Student: The target is a TBP-related factor-like protein from Teleopsis dalmanni: MSVLNMAEEILANMEVKNISATFNLGMEVDLFYIYCRTRNSEYSPRDFPGLRMRMRIPVSCALIFKSGKVNVVGTKNEADARLASHKYTKLLQKIGLNVVFKDYKLNNIVATIDVHFPIELEELNRRHMQFTSYEPEVFASLSYRLPNMVFNIFASGKLVVTGAKSRDAIKDAFEYIYKALVALK

The starting minibinder is: MNKDLNRRMQKEFYKLRDKGFDWLEAKEKIYKKFGKELAKNEKNPFIDNPDLEDPYEGFEKYFEQ

Co-folded model of the target and the binder:
């Protein structure tokens, strides 16, 4: 009970660093057409098959593919990820493409969490070796792998979460891991 | 959509890239060559998004009448 309450307090200060979302324009698109009619686009098809487009509000980068698939990265909350995705769709409509906004999905949340106490990484690795990778000669952090996300755990008590598809998934995974970390104190 | 204009611009793009111009240099040269024709033939030939990072400052001149 008090351990779970402490986990909730720690999660209240979690910082989302990046969100990756995808959506579909509903049709194939001519990337060169887009490139020539937009100031904010980079297209080097011999180096990368997609068109790259950036905006500041919200700060984001869209990767647009000939198939009509779009990947939006660089936003720091769910509302901005959706807002940016809509803005890219509207921009493409304004240049004359008959595209739509469909199949929007959040794919990846990168976040940081601080538990505010040091972690004995070698002991964590020993106790939980079925979930962990710890190679301090290569990386300072311990990788704690769960089915759909990874926690990179530092001796300082700082954690980096990658691969999560929702904040609720992070919450559930962190409540499990936090119990393991507290047991090491 | 003007397919002939788009085809001519695309041909010029690949020619410029073959000469070693990067994507930004190539875009500037395409606007210099085709910008007035593009502006004449299309309602929104160039979308300036004020929320951009601005790597293209100065391109507006190629679309002026």
């Amino acid at each position: 009970m008090s351990v779970l309450n402490m986990a909730e307090e720690i999660l209240a200060n979690m910082e989302v660093k990046n969100i990756s979302a995808t959506f579909n324009l509903g049709m194939e698109v001519d990337l060169f057409y887009i490139y020539c009619r937009t100031r904010n686009s980079e297209y080097s098809p011999r180096d990368f098959p997609g068109l790259r487009m950036r905006m500041r509000i919200p700060v984001s980068c869209a990767l647009i593919f000939k198939s009509g698939k779009v990947n939006v990265v660089g936003t720091k909350n769910e509302a901005d990820a959706r807002l940016a995705s809509h803005k890219y769709t509207k921009l493409l409509q304004k240049i004359g493409l008959n595209v739509v906004f469909k199949d929007y999905k959040l794919n990846n949340i990168v976040a940081t969490i601080d538990v505010h106490f040091p972690i004995e990484l070698e002991e964590l690795n020993r106790r939980h070796m079925q979930f962990t990778s710890y190679e301090p000669e290569v990386f300072a952090s311990l990788s704690y792998r769960l089915p759909n996300m990874v926690f990179n755990i530092f001796a300082s008590g700082k954690l980096v979460v990658t691969g999560a598809k929702s904040r609720d998934a992070i919450k559930d995974a962190f409540e499990y891991i936090y119990k393991a970390l507290v047991a090491l104190k | 959509m003007n397919k002939d204009l788009n085809r001519r611009m695309q041909k010029e793009f690949y020619k410029l890239r073959d000469k070693g111009f990067d994507w930004l240099e190539a875009k500037e040269k395409i606007y210099k060559k085709f910008g007035k024709e593009l502006a004449k033939n299309e309602k929104n030939p160039f979308i300036d998004n004020p929320d951009l990072e601005d790597p293209y400052e100065g391109f507006e001149k190629y679309f002026e009448q």

Tutor: Every structure and outcome here is a computed prediction, with no experimental confirmation.

Student: For the first trial, should Ile47→Phe/Glu53→Leu be avoided?

Tutor: Yes, predicted binding drops. In the starting design, our parent, Ile47 packs against the target's Leu91, Lys94 and Ile95 and pairs backbones with Arg37, while Glu53 rests on target Arg54. The variant has no reliable placement. A phenyl ring may fit poorly where isoleucine sits, but either swap could be responsible.

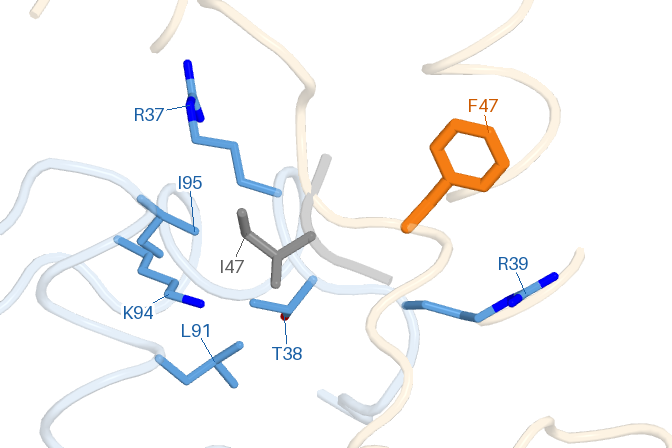
Ile47→Phe overlaid on the parent's pose near target Arg37, Leu91, Lys94 and Ile95, with the old side chain gray, the new one orange and target residues blue. Dashes in these pictures mark polar contacts in a single prediction; the text counts only contacts that most of the models share.

Student: If we make Met1→Gln/Trp23→Arg/Pro45→Lys/Tyr56→Gln, do we lose affinity?

Tutor: Yes, predicted affinity falls, and the pose becomes uncertain. The parent's Trp23 lies against target Tyr35, Ser41 and Glu42, Met1 against Tyr33, and Tyr56 against Arg39; Pro45 only grazes the target. Replacing them all with polar side chains plausibly costs packing surface.

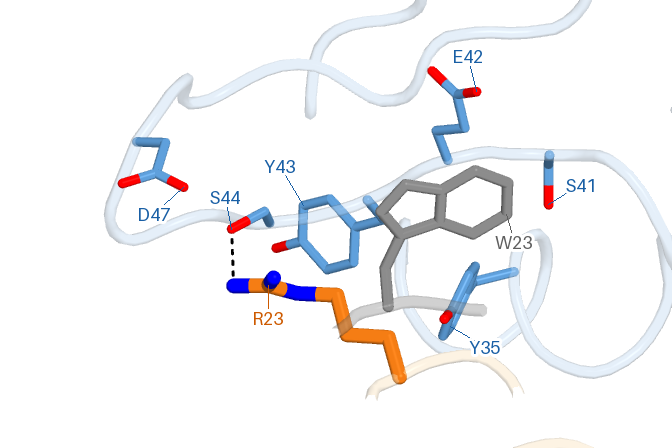
Trp23→Arg near target Tyr35, Ser41 and Glu42.

Student: Estimate whether Tyr14→Ser/Lys27→Gln/Phe46→Lys/Leu52→Phe improves, impairs, or maintains binding.

Tutor: It likely impairs it severely, leaving no dependable pose. The parent's Lys27 hydrogen-bonds to the backbone of target Tyr35, Thr38 and Ser41, which shorter, uncharged glutamine may not manage. Binder Tyr14, Phe46 and Leu52 touch target Pro45, Arg39 and Asn40 respectively, so the damage could be spread around.

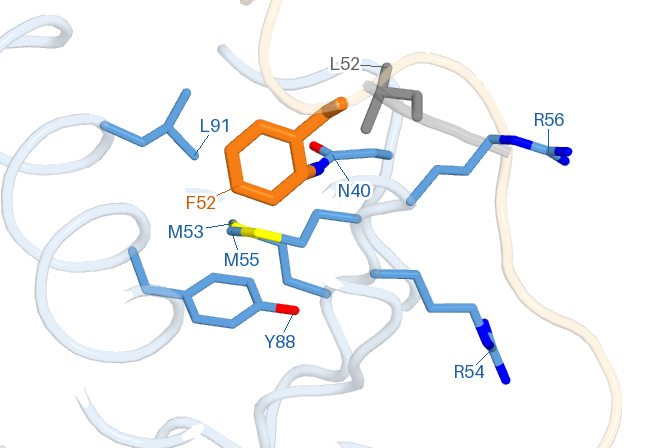
Leu52→Phe near target Asn40, Arg56 and Leu91.

Student: Should Asp51→Gln/Tyr56→Trp be avoided?

Tutor: Yes, modelled binding weakens. The parent's Asp51 pairs backbones with target Arg56, touches Ile57 and forms a salt bridge with Lys87. Glutamine lacks the charge for that bridge, and tryptophan puts more bulk by target Arg39. With the variant's position unresolved, these remain possible causes.

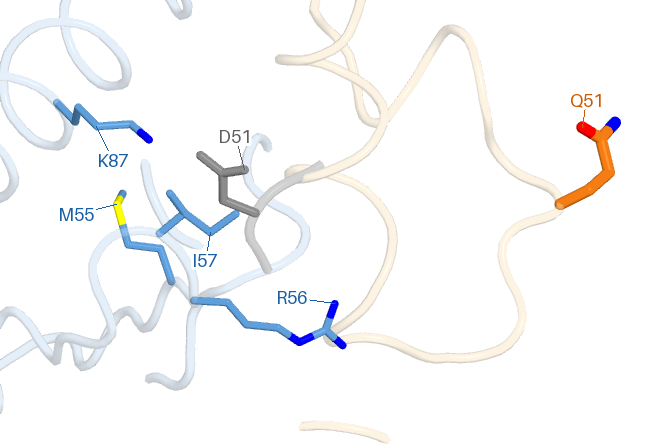
Asp51→Gln overlaid on the parent's pose near target Arg56, Ile57 and Lys87.

Student: If we make Asp51→Glu/Glu53→Asn, do we lose affinity?

Tutor: Yes, computed affinity falls, again without a trustworthy pose. Glutamate keeps the charge facing target Lys87 but is longer, so reach may matter. Asn53 could also be at fault, since it removes an acid beside target Arg54.

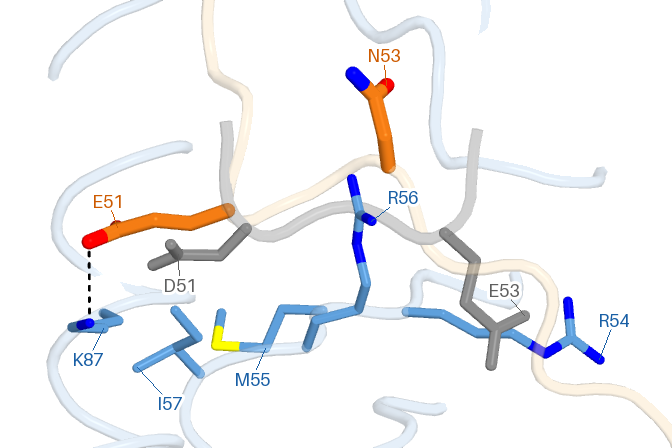
Asp51→Glu/Glu53→Asn near target Arg54, Arg56 and Lys87.

Student: What is your estimate for Met9→Leu/Glu60→Arg?

Tutor: It likely impairs binding. The parent's Met9, in the first helix, packs on target Phe32 and Cys36, and Glu60, in the third, forms a salt bridge with Arg39. No clear new pose emerges, but arginine facing arginine could repel, and branched leucine may fit less well than flexible methionine.

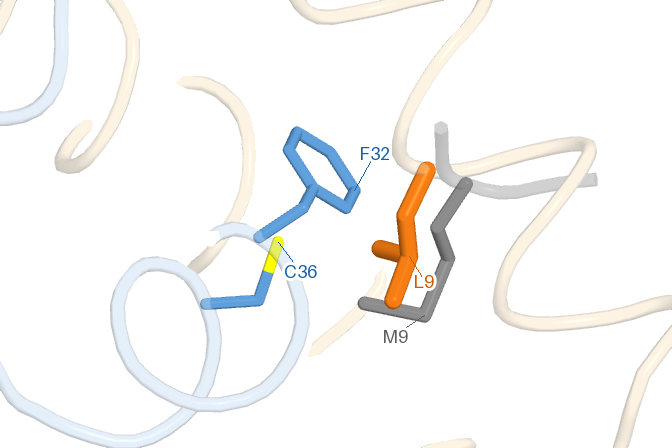
Met9→Leu near target Phe32 and Cys36.

Student: Should Pro50→Asp/Asp54→Tyr be avoided?

Tutor: Not necessarily; the prediction is neutral, and we keep the parent. Tyr54 still packs against target Arg39 but loses aspartate's salt bridge, perhaps tolerably because binder Asp48 and Glu60 also serve that arginine. Position 50 goes from brushing target Arg56 to no lasting contact, and binder Leu52 loses its backbone bond to Arg56.

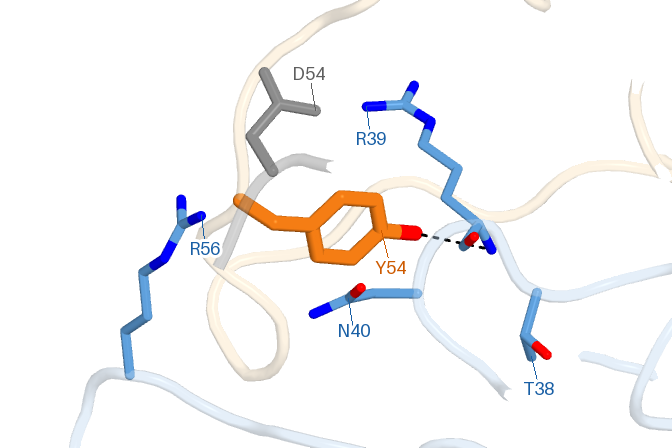
Asp54→Tyr near target Arg39 and Asn40.

Student: If we make Asp48→Arg/Glu60→Lys, do we lose affinity?

Tutor: Yes, it is expected to fall, and the binder cannot be placed with confidence. Both acids form salt bridges with target Arg39 in the parent. Reversing their charges probably turns attraction into repulsion.

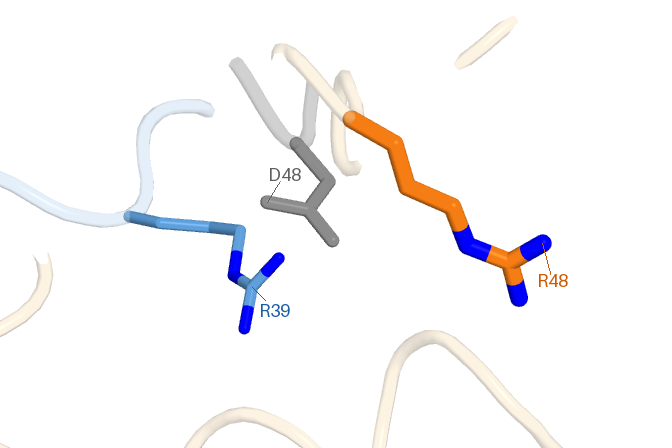
Asp48→Arg near target Arg39.

Student: Estimate the effect of Asn6→His/Arg17→Leu.

Tutor: It likely improves binding, and becomes the parent. His6 keeps asparagine's hydrogen bond to target Asp30 and adds packing against Phe32 and Tyr33. Leu17 gives up arginine's hydrogen bond to target Ser44 and salt bridge with Asp47, settling against Pro45 and Arg46 instead. The first helix seems to profit from extra packing, though the swaps' shares are unknown.

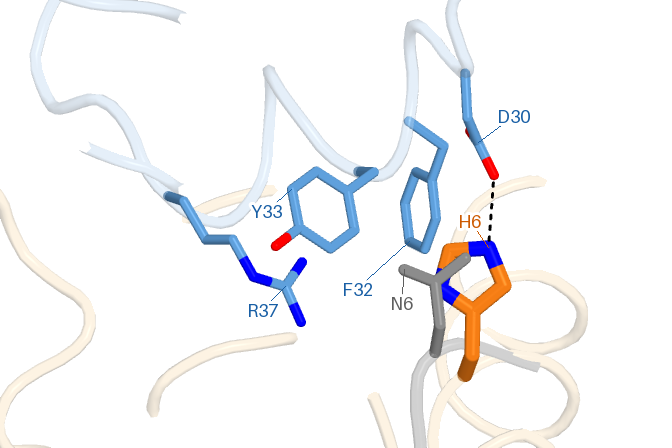
Asn6→His near target Asp30, Phe32 and Tyr33.

Student: Should Leu38→Met/Phe46→Leu be avoided?

Tutor: No, predicted binding rises sharply, and both swaps carry forward. Phe46 packed only on target Arg39, whereas Leu46 fits along Arg37, Thr38 and Arg39. Neighboring binder Ile47 regains its backbone pairing with target Arg37 and also meets Thr38. The smaller side chain may let the loop sit closer. Met38, like the leucine it replaces, hardly reaches the target, but could contribute indirectly.

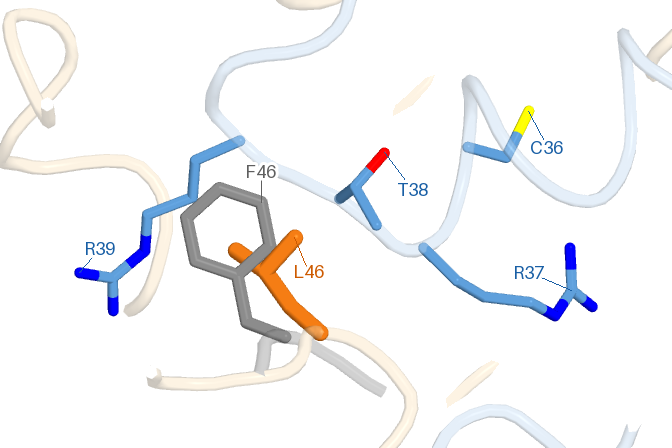
Phe46→Leu near target Arg37, Thr38 and Arg39.

Student: If we make Lys3→Glu/Asp4→Glu/Asn49→Asp/Glu53→Tyr, do we lose affinity?

Tutor: No, the prediction is a gain, making this the parent. Asn49 only skimmed target Leu91, but Asp49 forms a salt bridge with Lys94. Glu53 simply rested on target Arg54; Tyr53 packs on Arg54 and Met55, and its backbone bonds to Arg54 and Asn40. Positions 3 and 4 have no steady contact before or after, so the loop swaps are the likelier explanation.

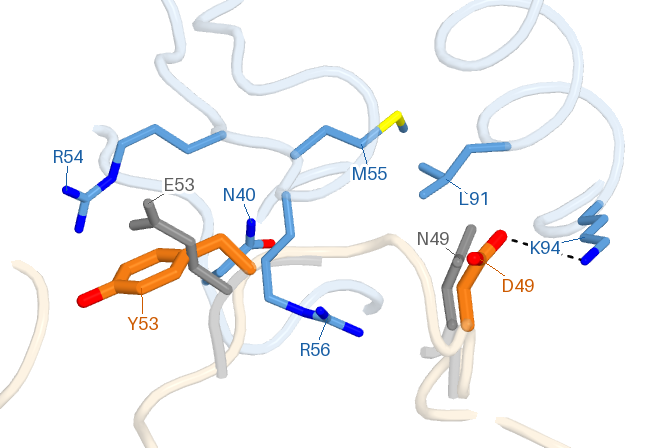
Glu53→Tyr/Asn49→Asp near target Asn40, Arg54, Met55 and Lys94.

Student: Estimate whether Tyr14→His/Lys27→Arg helps, hurts, or changes nothing.

Tutor: It likely hurts binding. Tyr14 packs on target Pro45 and Arg46, while histidine just brushes Pro45. Arg27 keeps hydrogen bonds to the backbone of target Thr38 and Ser41, but loses lysine's bonds to Tyr35, Arg39 and the Ser41 side chain. Lysine's compact charged tip may suit this loop better than arginine's broad, flat one.

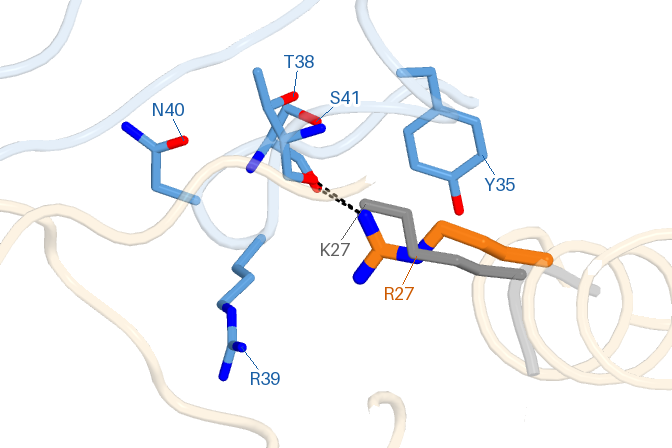
Lys27→Arg near target Tyr35, Thr38, Arg39 and Ser41.

Student: Should Gln10→Met/Tyr31→Gly/Glu42→Arg/Asp51→Glu be avoided?

Tutor: Yes, predicted binding drops steeply, with no credible pose. Glycine removes the ring resting on target Cys36 and may loosen the binder's second helix. Arg42 replaces a salt bridge to target Arg37 with a like charge. The swaps also disturb Gln10, on target Phe32, and Asp51, by target Lys87, so no single cause can be assigned.

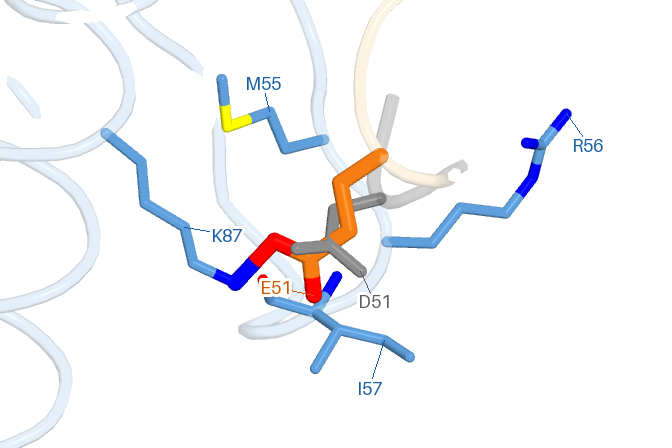
Asp51→Glu near target Arg56, Ile57 and Lys87.

Student: If we make Met9→Leu/Asp18→Ser, do we lose affinity?

Tutor: Yes, modelled affinity falls a long way. Leu9 keeps target Phe32 but loses Cys36. Ser18 loses the salt bridge with target Arg46, and binder Tyr14 comes away from Pro45 and Arg46. The first helix appears to lose its grip in separate places, which new contacts from binder Met38 and Asn44 do not offset.

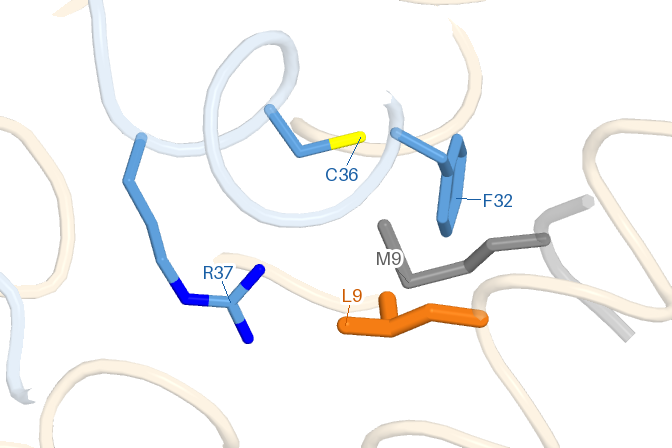
Met9→Leu near target Phe32 and Cys36.

Student: Estimate the effect of Tyr53→Asp/Asp54→Val.

Tutor: It likely maintains binding, and the parent stays. Asp53 keeps the backbone pairing with target Arg54 and packing on Met55, loses the bond to Asn40, and gains a salt bridge with Arg56. Val54 packs on target Arg39 without aspartate's bridge. The changes may cancel, or may each matter little.

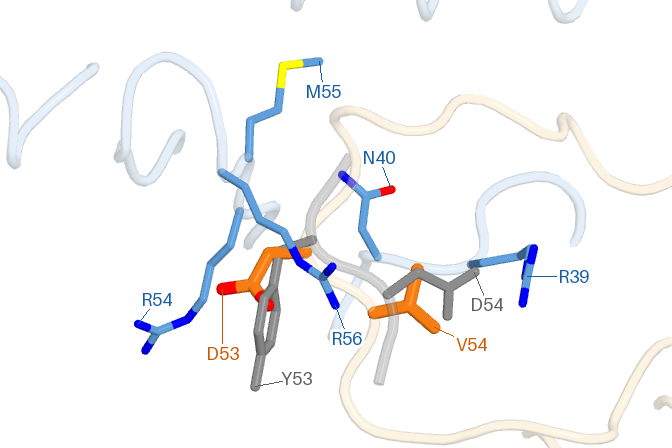
Tyr53→Asp/Asp54→Val near target Arg39, Arg54 and Arg56.

Student: Should Tyr31→Phe/Tyr53→Asp be avoided?

Tutor: Not necessarily; it is predicted to be neutral, so neither swap is kept. Phe31 still packs on target Cys36 but lacks the hydroxyl that bonded to its backbone. Asp53 retains tyrosine's backbone bonds and adds salt bridges with target Arg54 and Arg56. Extra bridges evidently need not yield a net gain.

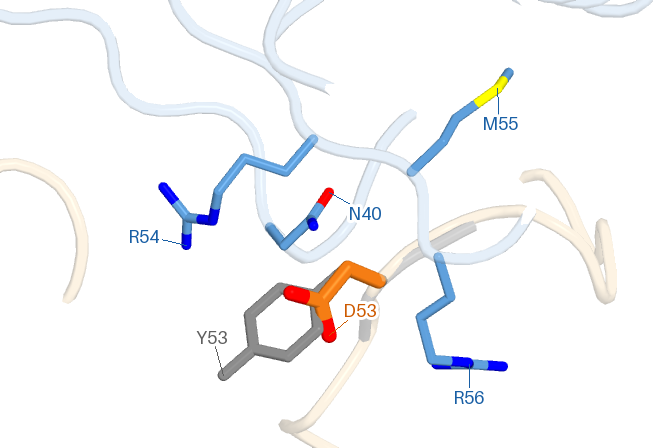
Tyr53→Asp near target Asn40, Arg54, Met55 and Arg56.

Student: Which design is best overall?

Tutor: The one carrying Lys3→Glu/Asp4→Glu/Asn6→His/Arg17→Leu/Leu38→Met/Phe46→Leu/Asn49→Asp/Glu53→Tyr. It has a confidently modelled interface and is predicted to bind far better than the start: MNEELHRRMQKEFYKLLDKGFDWLEAKEKIYKKFGKEMAKNEKNPLIDDPDLYDPYEGFEKYFEQ

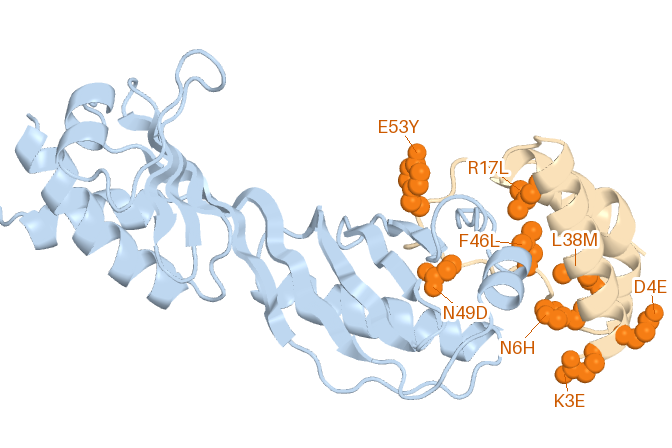
The final complex, with the target pale blue, the binder pale orange and side chains that differ from the start as orange spheres.

Student: So what does this target want from a binder?

Tutor: Judging from swaps made in groups, the predictions favor close packing along the binder's first helix: His6, Met9 and Phe13 around target Phe32, and Tyr14 and Leu17 on Pro45 and Arg46. In the second helix they favor Trp23 against target Tyr35, lysine at 27 to bond with the target's loop backbone, and an aromatic ring at 31 on Cys36. The binder's long loop does best with Leu46 and Ile47 along target Arg37 and Thr38, and with backbone pairing from positions 51 and 53 to target Arg56 and Arg54.

They also favor acids facing the target's positive charges: Asp18 for Arg46, Glu42 for Arg37, Asp48 and Glu60 for Arg39, Asp49 for Lys94, and Asp51 for Lys87. Position 53 accepts tyrosine or aspartate, and 54 tolerates losing its charge. The predictions argue against reversing those acids to positive residues, stripping away interface rings at 14, 23 or 31, and assuming that similar side chains are interchangeable at 9, 27 or 51.